# Fitting a nanobody to a RadC-like JAB domain

How does a binder cover a greasy surface that has charges scattered through it? That was the problem posed by this bacterial RadC-like JAB domain-containing protein. Its largely helical site mixed methionines, leucines and aromatic rings with acidic side chains, which are costly to bury without a partner.

Target sequence: MPSLLGWRNDKIVRLDKFHPNLLNEATRIMNQSWETLVVFAPNFEIWNTKEGTKDEIHLSVKERHQLRDQYILHNHPIPGPFSPKDISICVTYGIARAYLIEPNGMLSVMERPTKGWPQQLMFLSEELLTDLYMLAMSGDLEGYDLQLERIAYEFKIEYWKVKIQ

Starting nanobody: QVQLQESGGGSVQAGGSLRLSCVASGSIFGVFVMDWYRQAPGKQRELVAGISRKGKTYYGDFVKGRFTISRDNAKNTVYLQMDSLKPEDTAVYYCAAVKVIPYLSIDIYWGHGTQVTVSS

The predicted pose of the binder on its target:
């Protein structure tokens, strides 16, 4: 079994394997003090970009439903891994792949399984949700991310990280 | 619906100790994660400590082993033991009861707060 901790290495091995549109957009928004959402078709053509506030992005109901089968990229102006809300949006709207860029150049990726997002992600145990909430509120982002890695392993979700700087 | 009442605040000199208590009424205490937050003038409210239903504890980085959270489910009470107090610990301390709800969400119920003042 591969170690889930290996995905947290800062080694950048295959930048030439990323589509230029993804890398250009991640670099562009990485250090913004506000959130930006970039929506890609699976071929990485950009077809929507939404600017938000420091902690939220507004999408209409129609815009949310257009996210099905698409790839998204957003940034966190304050460093932190995918939130429970980020996960909820992926499951609810059937996003095929989510990218998150942090100011330190860490690009996180969460990919929809071939069988689709497991609906059990919307009903994680109370103990696990409490742990995630408390780790975030206490500022233990490493512990938080280890829980995300555990969730991804248990639900067979592709979750990996790469430093693009 | 839960109601929370803090007590035990007050003034103390640097290096001293205080013990805060928070008594809950109106709901089943054991279903909540219980937290202590603090807010100093001009600053954002920040987590001091939390304790899960099963007793797992969490602390903000600034605590550095000086504070201890505990709970007594029979008395519907959560405690915060604060040792080695510093002037920067001066703040209003709030008890909070946290309930996880469906769809990755939470509800938070706040107490009224109790003042802690640490003088040099």
């Amino acid at each position: 079994m591969p170690s889930l901790l290996g995905w947290r290495n800062d080694k950048i091995v295959r930048l030439d394997k990323f589509h230029p549109n993804l890398l250009n957009e991640a670099t562009r928004i990485m250090n913004q003090s506000w959130e930006t959402l970039v929506v890609f078709a699976p071929n990485f053509e950009i077809w929507n970009t939404k600017e938000g506030t420091k902690d939220e992005i507004h999408l209409s109901v129609k815009e949310r439903h257009q996210l099905r089968d698409q790839y998204i990229l957003h940034n966190h102006p304050i460093p932190g891994p995918f939130s429970p809300k980020d996960i909820s949006i992926c499951v609810t709207y059937g996003i095929a792949r989510a990218y998150l860029i942090e100011p330190n150049g860490m690009l996180s990726v969460m990919e929809r399984p071939t069988k689709g997002w497991p609906q059990q992600l919307m009903f994680l145990s109370e103990e696990l949700l409490t742990d995630l909430y408390m780790l975030a509120m206490s500022g233990d982002l490493e512990g938080y991310d280890l829980q995300l890695e555990r969730i991804a392993y248990e639900f067979k979700i592709e979750y990996w990280k790469v430093k693009i700087q | 619906q839960v109601q929370l009442q803090e007590s035990g605040g007050g003034s103390v000199q640097a290096g001293g100790s205080l013990r805060l208590s928070c008594v809950a009424s109106g709901s089943i205490f054991g279903v909540f994660v219980m937290d202590w937050y603090r807010q100093a003038p001009g600053k954002q409210r920040e987590l001091v400590a939390g304790i899960s239903r099963k007793g797992k504890t969490y602390y903000g980085d600034f605590v550095k082993g000086r504070f201890t959270i505990s709970r007594d489910n029979a008395k519907n009470t959560v405690y915060l033991q604060m040792d080695s107090l510093k002037p920067e610990d001066t703040a209003v301390y709030y008890c909070a009861a946290v309930k996880v709800i469906p769809y990755l969400s939470i509800d938070i119920y706040w107490g009224h707060g109790t003042q802690v003042t640490v003088s040099s």

All structures and outcomes here came from computation, and none from measurement. Residues were numbered sequentially along each chain, without an antibody numbering scheme. Each mutant was made from the best design so far, called the template.

## CDR3 and the surface around target M122

We began with Y103G, which was predicted to bind worse. In the binder's CDR3 loop, Y103 had rested against target M122 and F123. Glycine removed that ring and probably loosened the loop, though the mutant could not be placed reliably. The template stood.

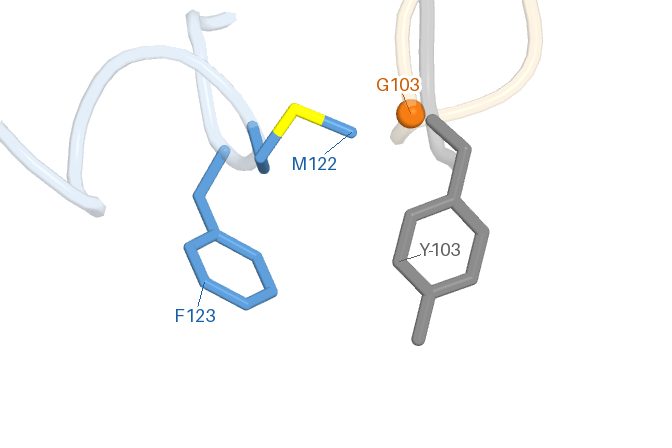
Y103G beside target M122 and F123, with the old side chain in gray, the new residue in orange and target residues in blue. Only one of the repeated predictions is pictured each time, with dashes for its possible hydrogen bonds; some don't hold up in repeat predictions, and the text doesn't count them.

Pairing I28T with Y103G was also expected to hurt, and the pair was dropped. Binder I28, in CDR1, had made no consistent contact with the target. The binding mode was again uncertain, and threonine there did not make up for the missing ring.

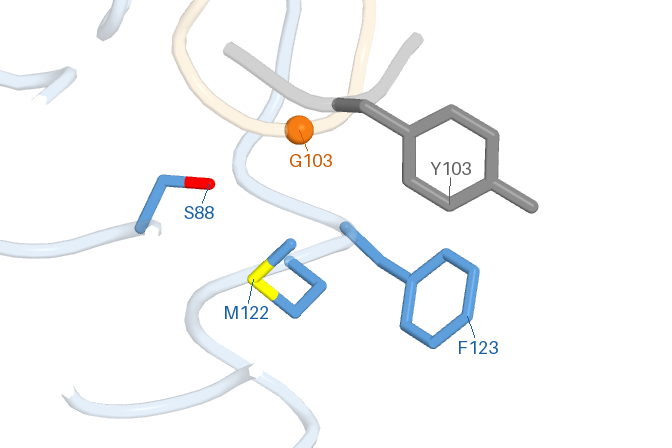
Y103G in the double mutant, with target S88, M122 and F123.

L104F was expected to reduce affinity sharply. This CDR3 leucine had nestled among target P84, S88, M122, L124 and L129. A larger, rigid ring may have fitted poorly there, but no dependable structure emerged to confirm it. Leucine stayed.

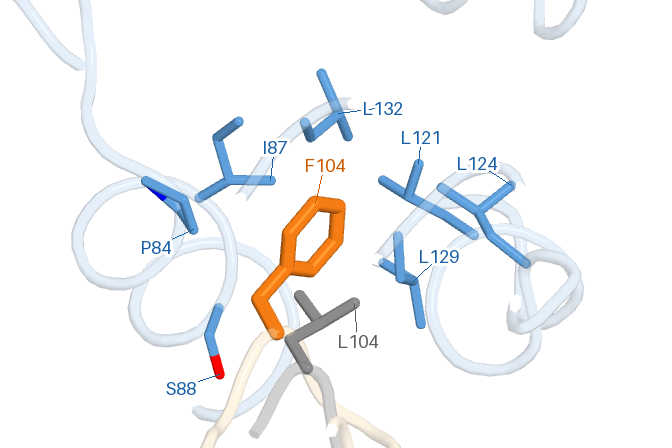
L104F among target residues including P84, S88, L124 and L129.

Further along CDR3, I108T was predicted to destabilize the complex greatly and was set aside. Binder I108 had only grazed target Y133, and the mutant had no clear placement. The contacts did not explain so large an effect.

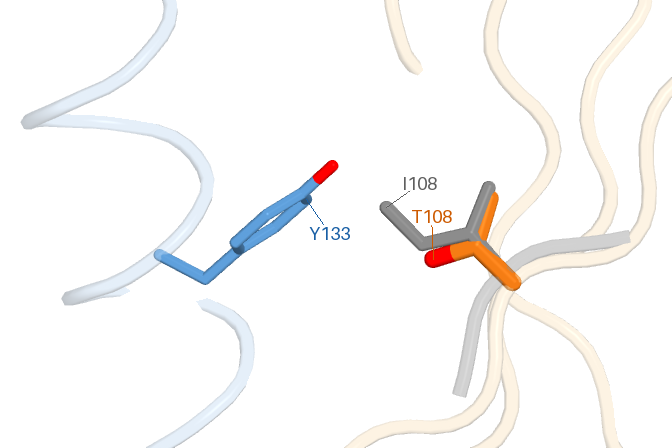
I108T near target Y133, with the mutant laid onto the template's pose.

## Around the target's acidic helix and neighboring loop

With K54N, the nanobody was predicted to bind worse, so lysine was retained. This CDR2 residue had just brushed target E127. Opposite charges attract even without close packing, so losing that attraction was a plausible cause, although the mutant's pose was unresolved.

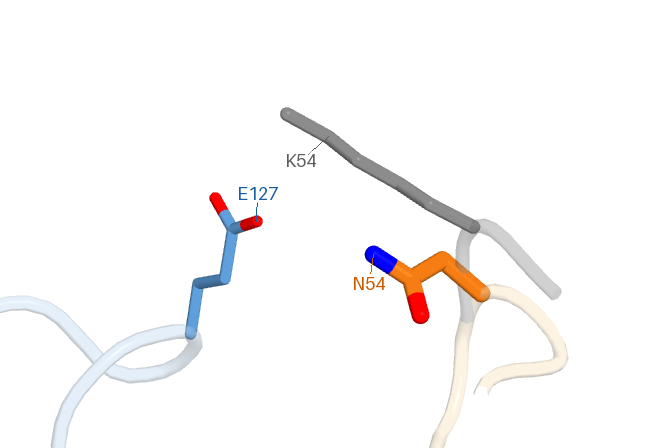
K54N near target E127.

Together, D35E and L104R were expected to hurt badly, and neither was kept. Binder D35, in CDR1, had lain against target M134, while binder L104 occupied a mostly nonpolar patch. A longer acid or a bulky cation could each have disturbed the fit. With both changed and no trustworthy pose, the cause remained open.

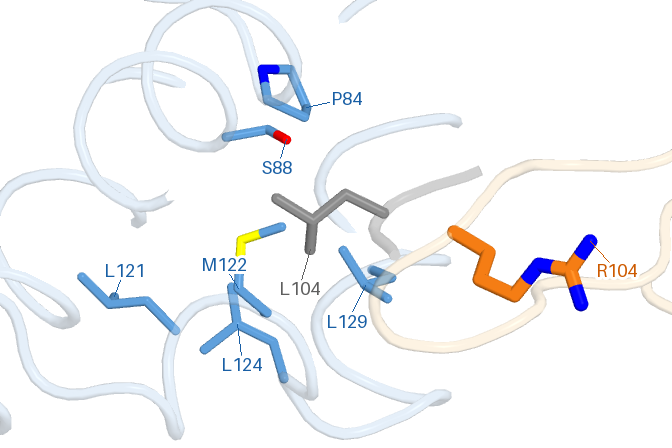
L104R laid onto the template's pose, near target P84, S88, M122, L124 and L129.

L104D was expected to enhance affinity, and it became the template. Aspartate gave up the leucine's packing and only lightly touched target K85. Around it, binder V100 moved from target L129 to Y133, binder P102 met target L129, and binder Y103 reached target P84. Binder V33 left target T130, and framework Y37 lost its hydrogen bond to target Y133.

Hydrophobic bulk apparently was not what position 104 needed. A small acid near a lysine may have let the loop settle differently, though these mixed gains and losses gave only a partial explanation.

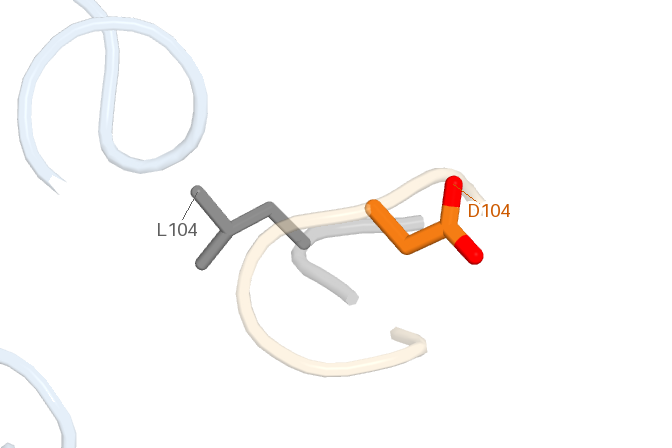
L104D, with the old binder laid onto the new pose and no target residue close enough to draw.

V100R was predicted to stabilize the complex greatly and was carried forward with L104D. The CDR3 valine had leaned on target Y133. Arginine instead lay against target L129 and hydrogen-bonded to the backbone of target L124. Its long hydrocarbon stem and polar tip seemed well suited to a greasy side chain next to accessible backbone.

The whole pose shifted too. Binder F32 came against target E126, L129 and T130, while binder D35 lost target M134 and framework L47 lost target M134 and S138.

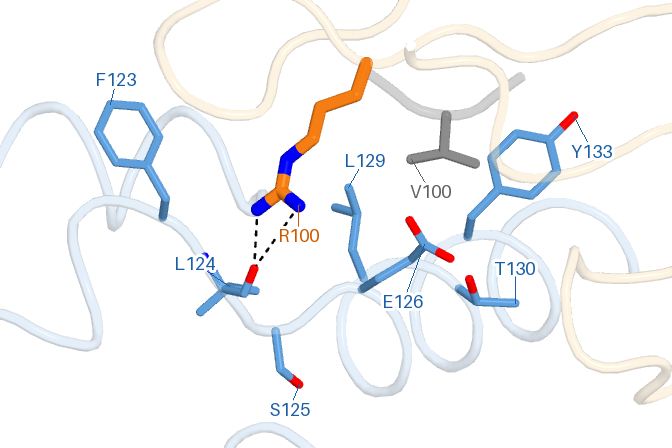
V100R with target residues including L124, E126, L129 and Y133.

## The patches at target M134 and Y93

The mutant combining Y58R and V98N was predicted to bind far worse and was discarded. Binder Y58, in CDR2, had covered target M134, and binder V98, in CDR3, had met target Y133. Both mutations put more polar groups at packing sites, a likely cost, but no reliable pose emerged and neither was tested alone.

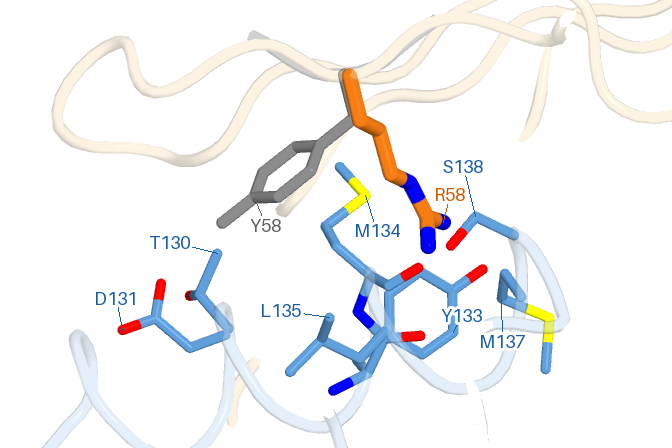
Y58R laid onto the template's pose, near target D131, M134 and M137.

A large loss of affinity was expected for V33N with Y58F, leaving the template unchanged. Binder V33, in CDR1, had contacted target T130 and Y133. Asparagine made that position polar, while phenylalanine removed the hydroxyl from the ring against target M134. The mutant could not be positioned with confidence, and either mutation might have been responsible.

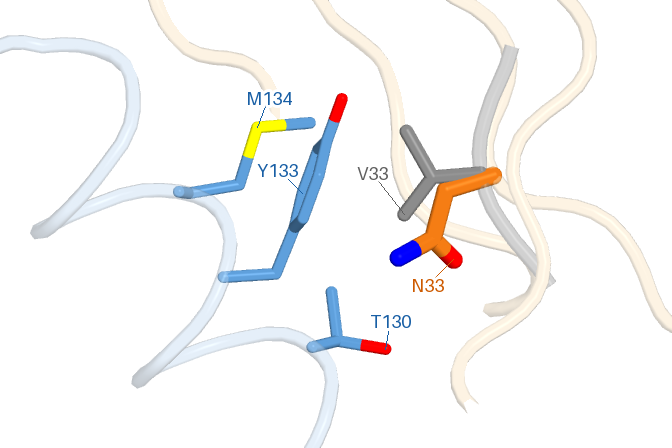
V33N laid onto the template's pose, with target T130, Y133 and M134.

Y103F was predicted to destabilize the complex severely, so tyrosine stayed. By now, binder Y103 sat against target I89, T92 and Y93 and hydrogen-bonded to Y93. The mutant's pose was uncertain, but only the hydroxyl had been removed, suggesting that this bond helped anchor the loop.

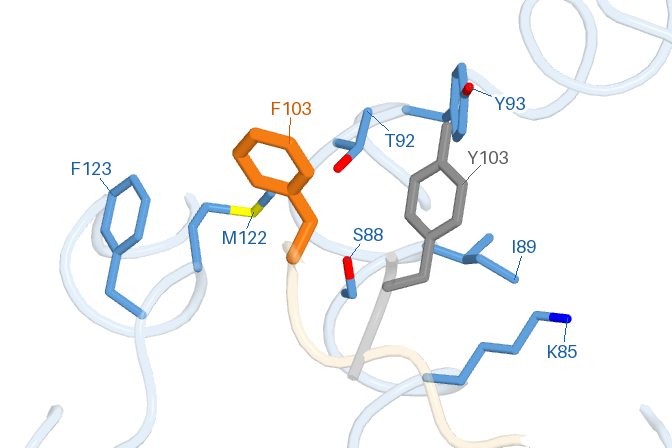
Y103F with target residues including I89, T92 and Y93.

The CDR2 pair T57I and Y58L was expected to help, and both joined the template. Binder position 57 had no steady contact before or after. At position 58, tyrosine had touched target M134, whereas leucine reached M134, M137 and S138. Binder F32 gained target Y133 and binder K56 gained target M134, while binder V33 lost target T130. Leucine may have fitted the flexible methionines better than a flat ring, although an indirect contribution from T57I could not be excluded.

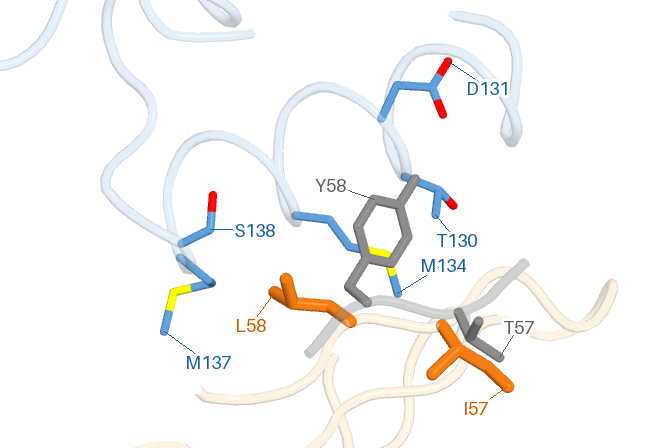
Y58L and T57I with target residues including M134, M137 and S138.

## CDR1 and CDR3 from target Y133 to P84

I108L was predicted to bind about as well as the template and was not adopted. Like isoleucine, leucine merely skimmed target Y133. Set beside I108T, this suggested that a sizeable hydrophobic side chain mattered more than its branching.

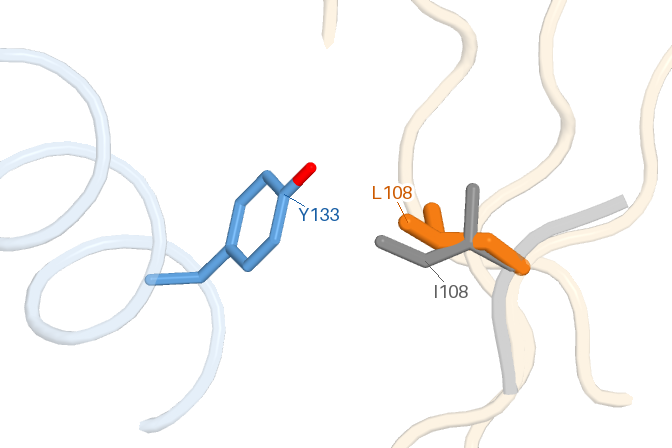
I108L beside target Y133.

Little change in affinity was expected from F32Y, and phenylalanine remained. The CDR1 ring still met target E126, L129 and T130 but lost Y133. Meanwhile, binder S52 picked up target T130 and binder D104 picked up target L129, perhaps balancing the loss.

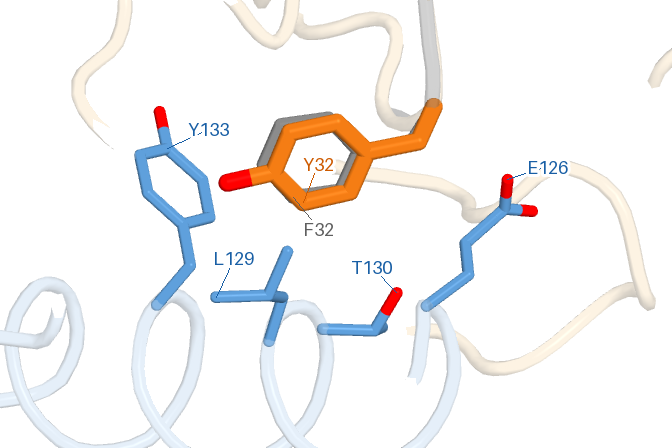
F32Y against target E126, L129, T130 and Y133.

D104V was expected to reduce affinity greatly and was rejected. In the template, binder D104 touched target P84 and F123 and hydrogen-bonded to the backbone of target L124. Valine packed against target P84, S88 and L124, but its side chain could not make that bond. Neighboring binder Y103 also lost target I89, along with its packing and hydrogen bond to target Y93. The aspartate therefore seemed to help hold the tyrosine in place.

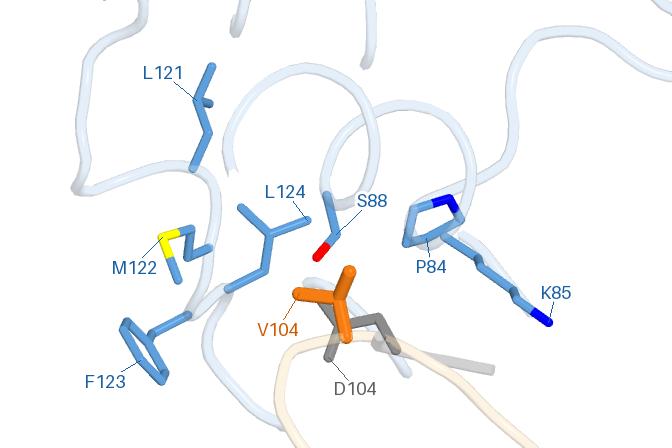
D104V with target residues including P84, S88, F123 and L124.

V33T with Y103M was predicted to bind far worse, and the template held. Binder V33 had been resting on target Y133 and M134, where threonine would add polarity. Methionine lacked the ring and hydroxyl that binder Y103 had presented to target Y93. That agreed with the other mutations at 103, but the pose was unclear and the two effects could not be separated.

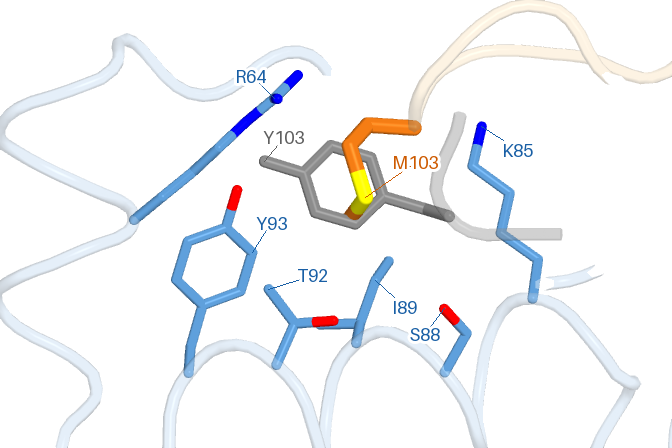
Y103M with target residues including I89, T92 and Y93.

## The whole interface

The best design carried T57I, Y58L, V100R and L104D. It was predicted to bind far better than the starting nanobody, with a confidently modelled interface.

Final sequence: QVQLQESGGGSVQAGGSLRLSCVASGSIFGVFVMDWYRQAPGKQRELVAGISRKGKILYGDFVKGRFTISRDNAKNTVYLQMDSLKPEDTAVYYCAAVKRIPYDSIDIYWGHGTQVTVSS

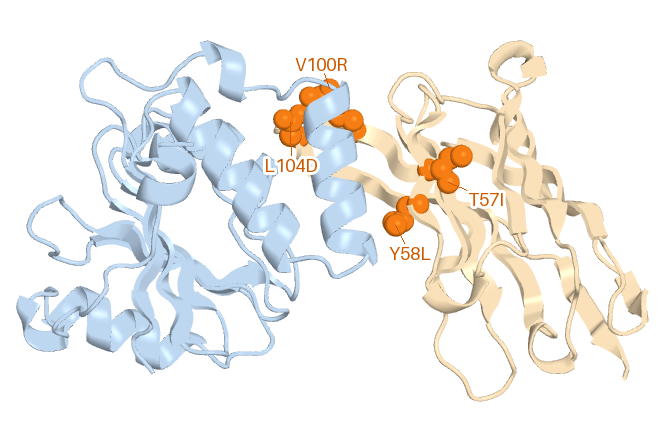
The final complex, with the target in pale blue, the binder in pale orange and the side chains changed from the start as orange spheres.

So what did this target want from a binder? In CDR3, the predictions favored side chains that combined packing with a hydrogen bond: arginine at 100 and aspartate at 104 for the backbone of target L124, and tyrosine at 103 for target Y93.

Along the target helix from E126 to S138, they favored an aromatic ring at binder position 32 and leucine at 58, the latter tested only alongside isoleucine at 57. Binder V33, V98 and I106 supplied nonpolar packing around target Y133, to which binder D35 hydrogen-bonded. Binder R53 and K56 formed salt bridges with target E126 and D131, respectively, though neither was varied.

The predictions also favored keeping the binder's lysine at 54 and isoleucine or leucine at 108, despite their faint contacts. They argued against removing the hydroxyl at 103 or placing a hydrophobic side chain at 104. More tentatively, since the evidence came from double mutants, they disfavored polar residues at 33 and 98 and arginine at 58 or 104.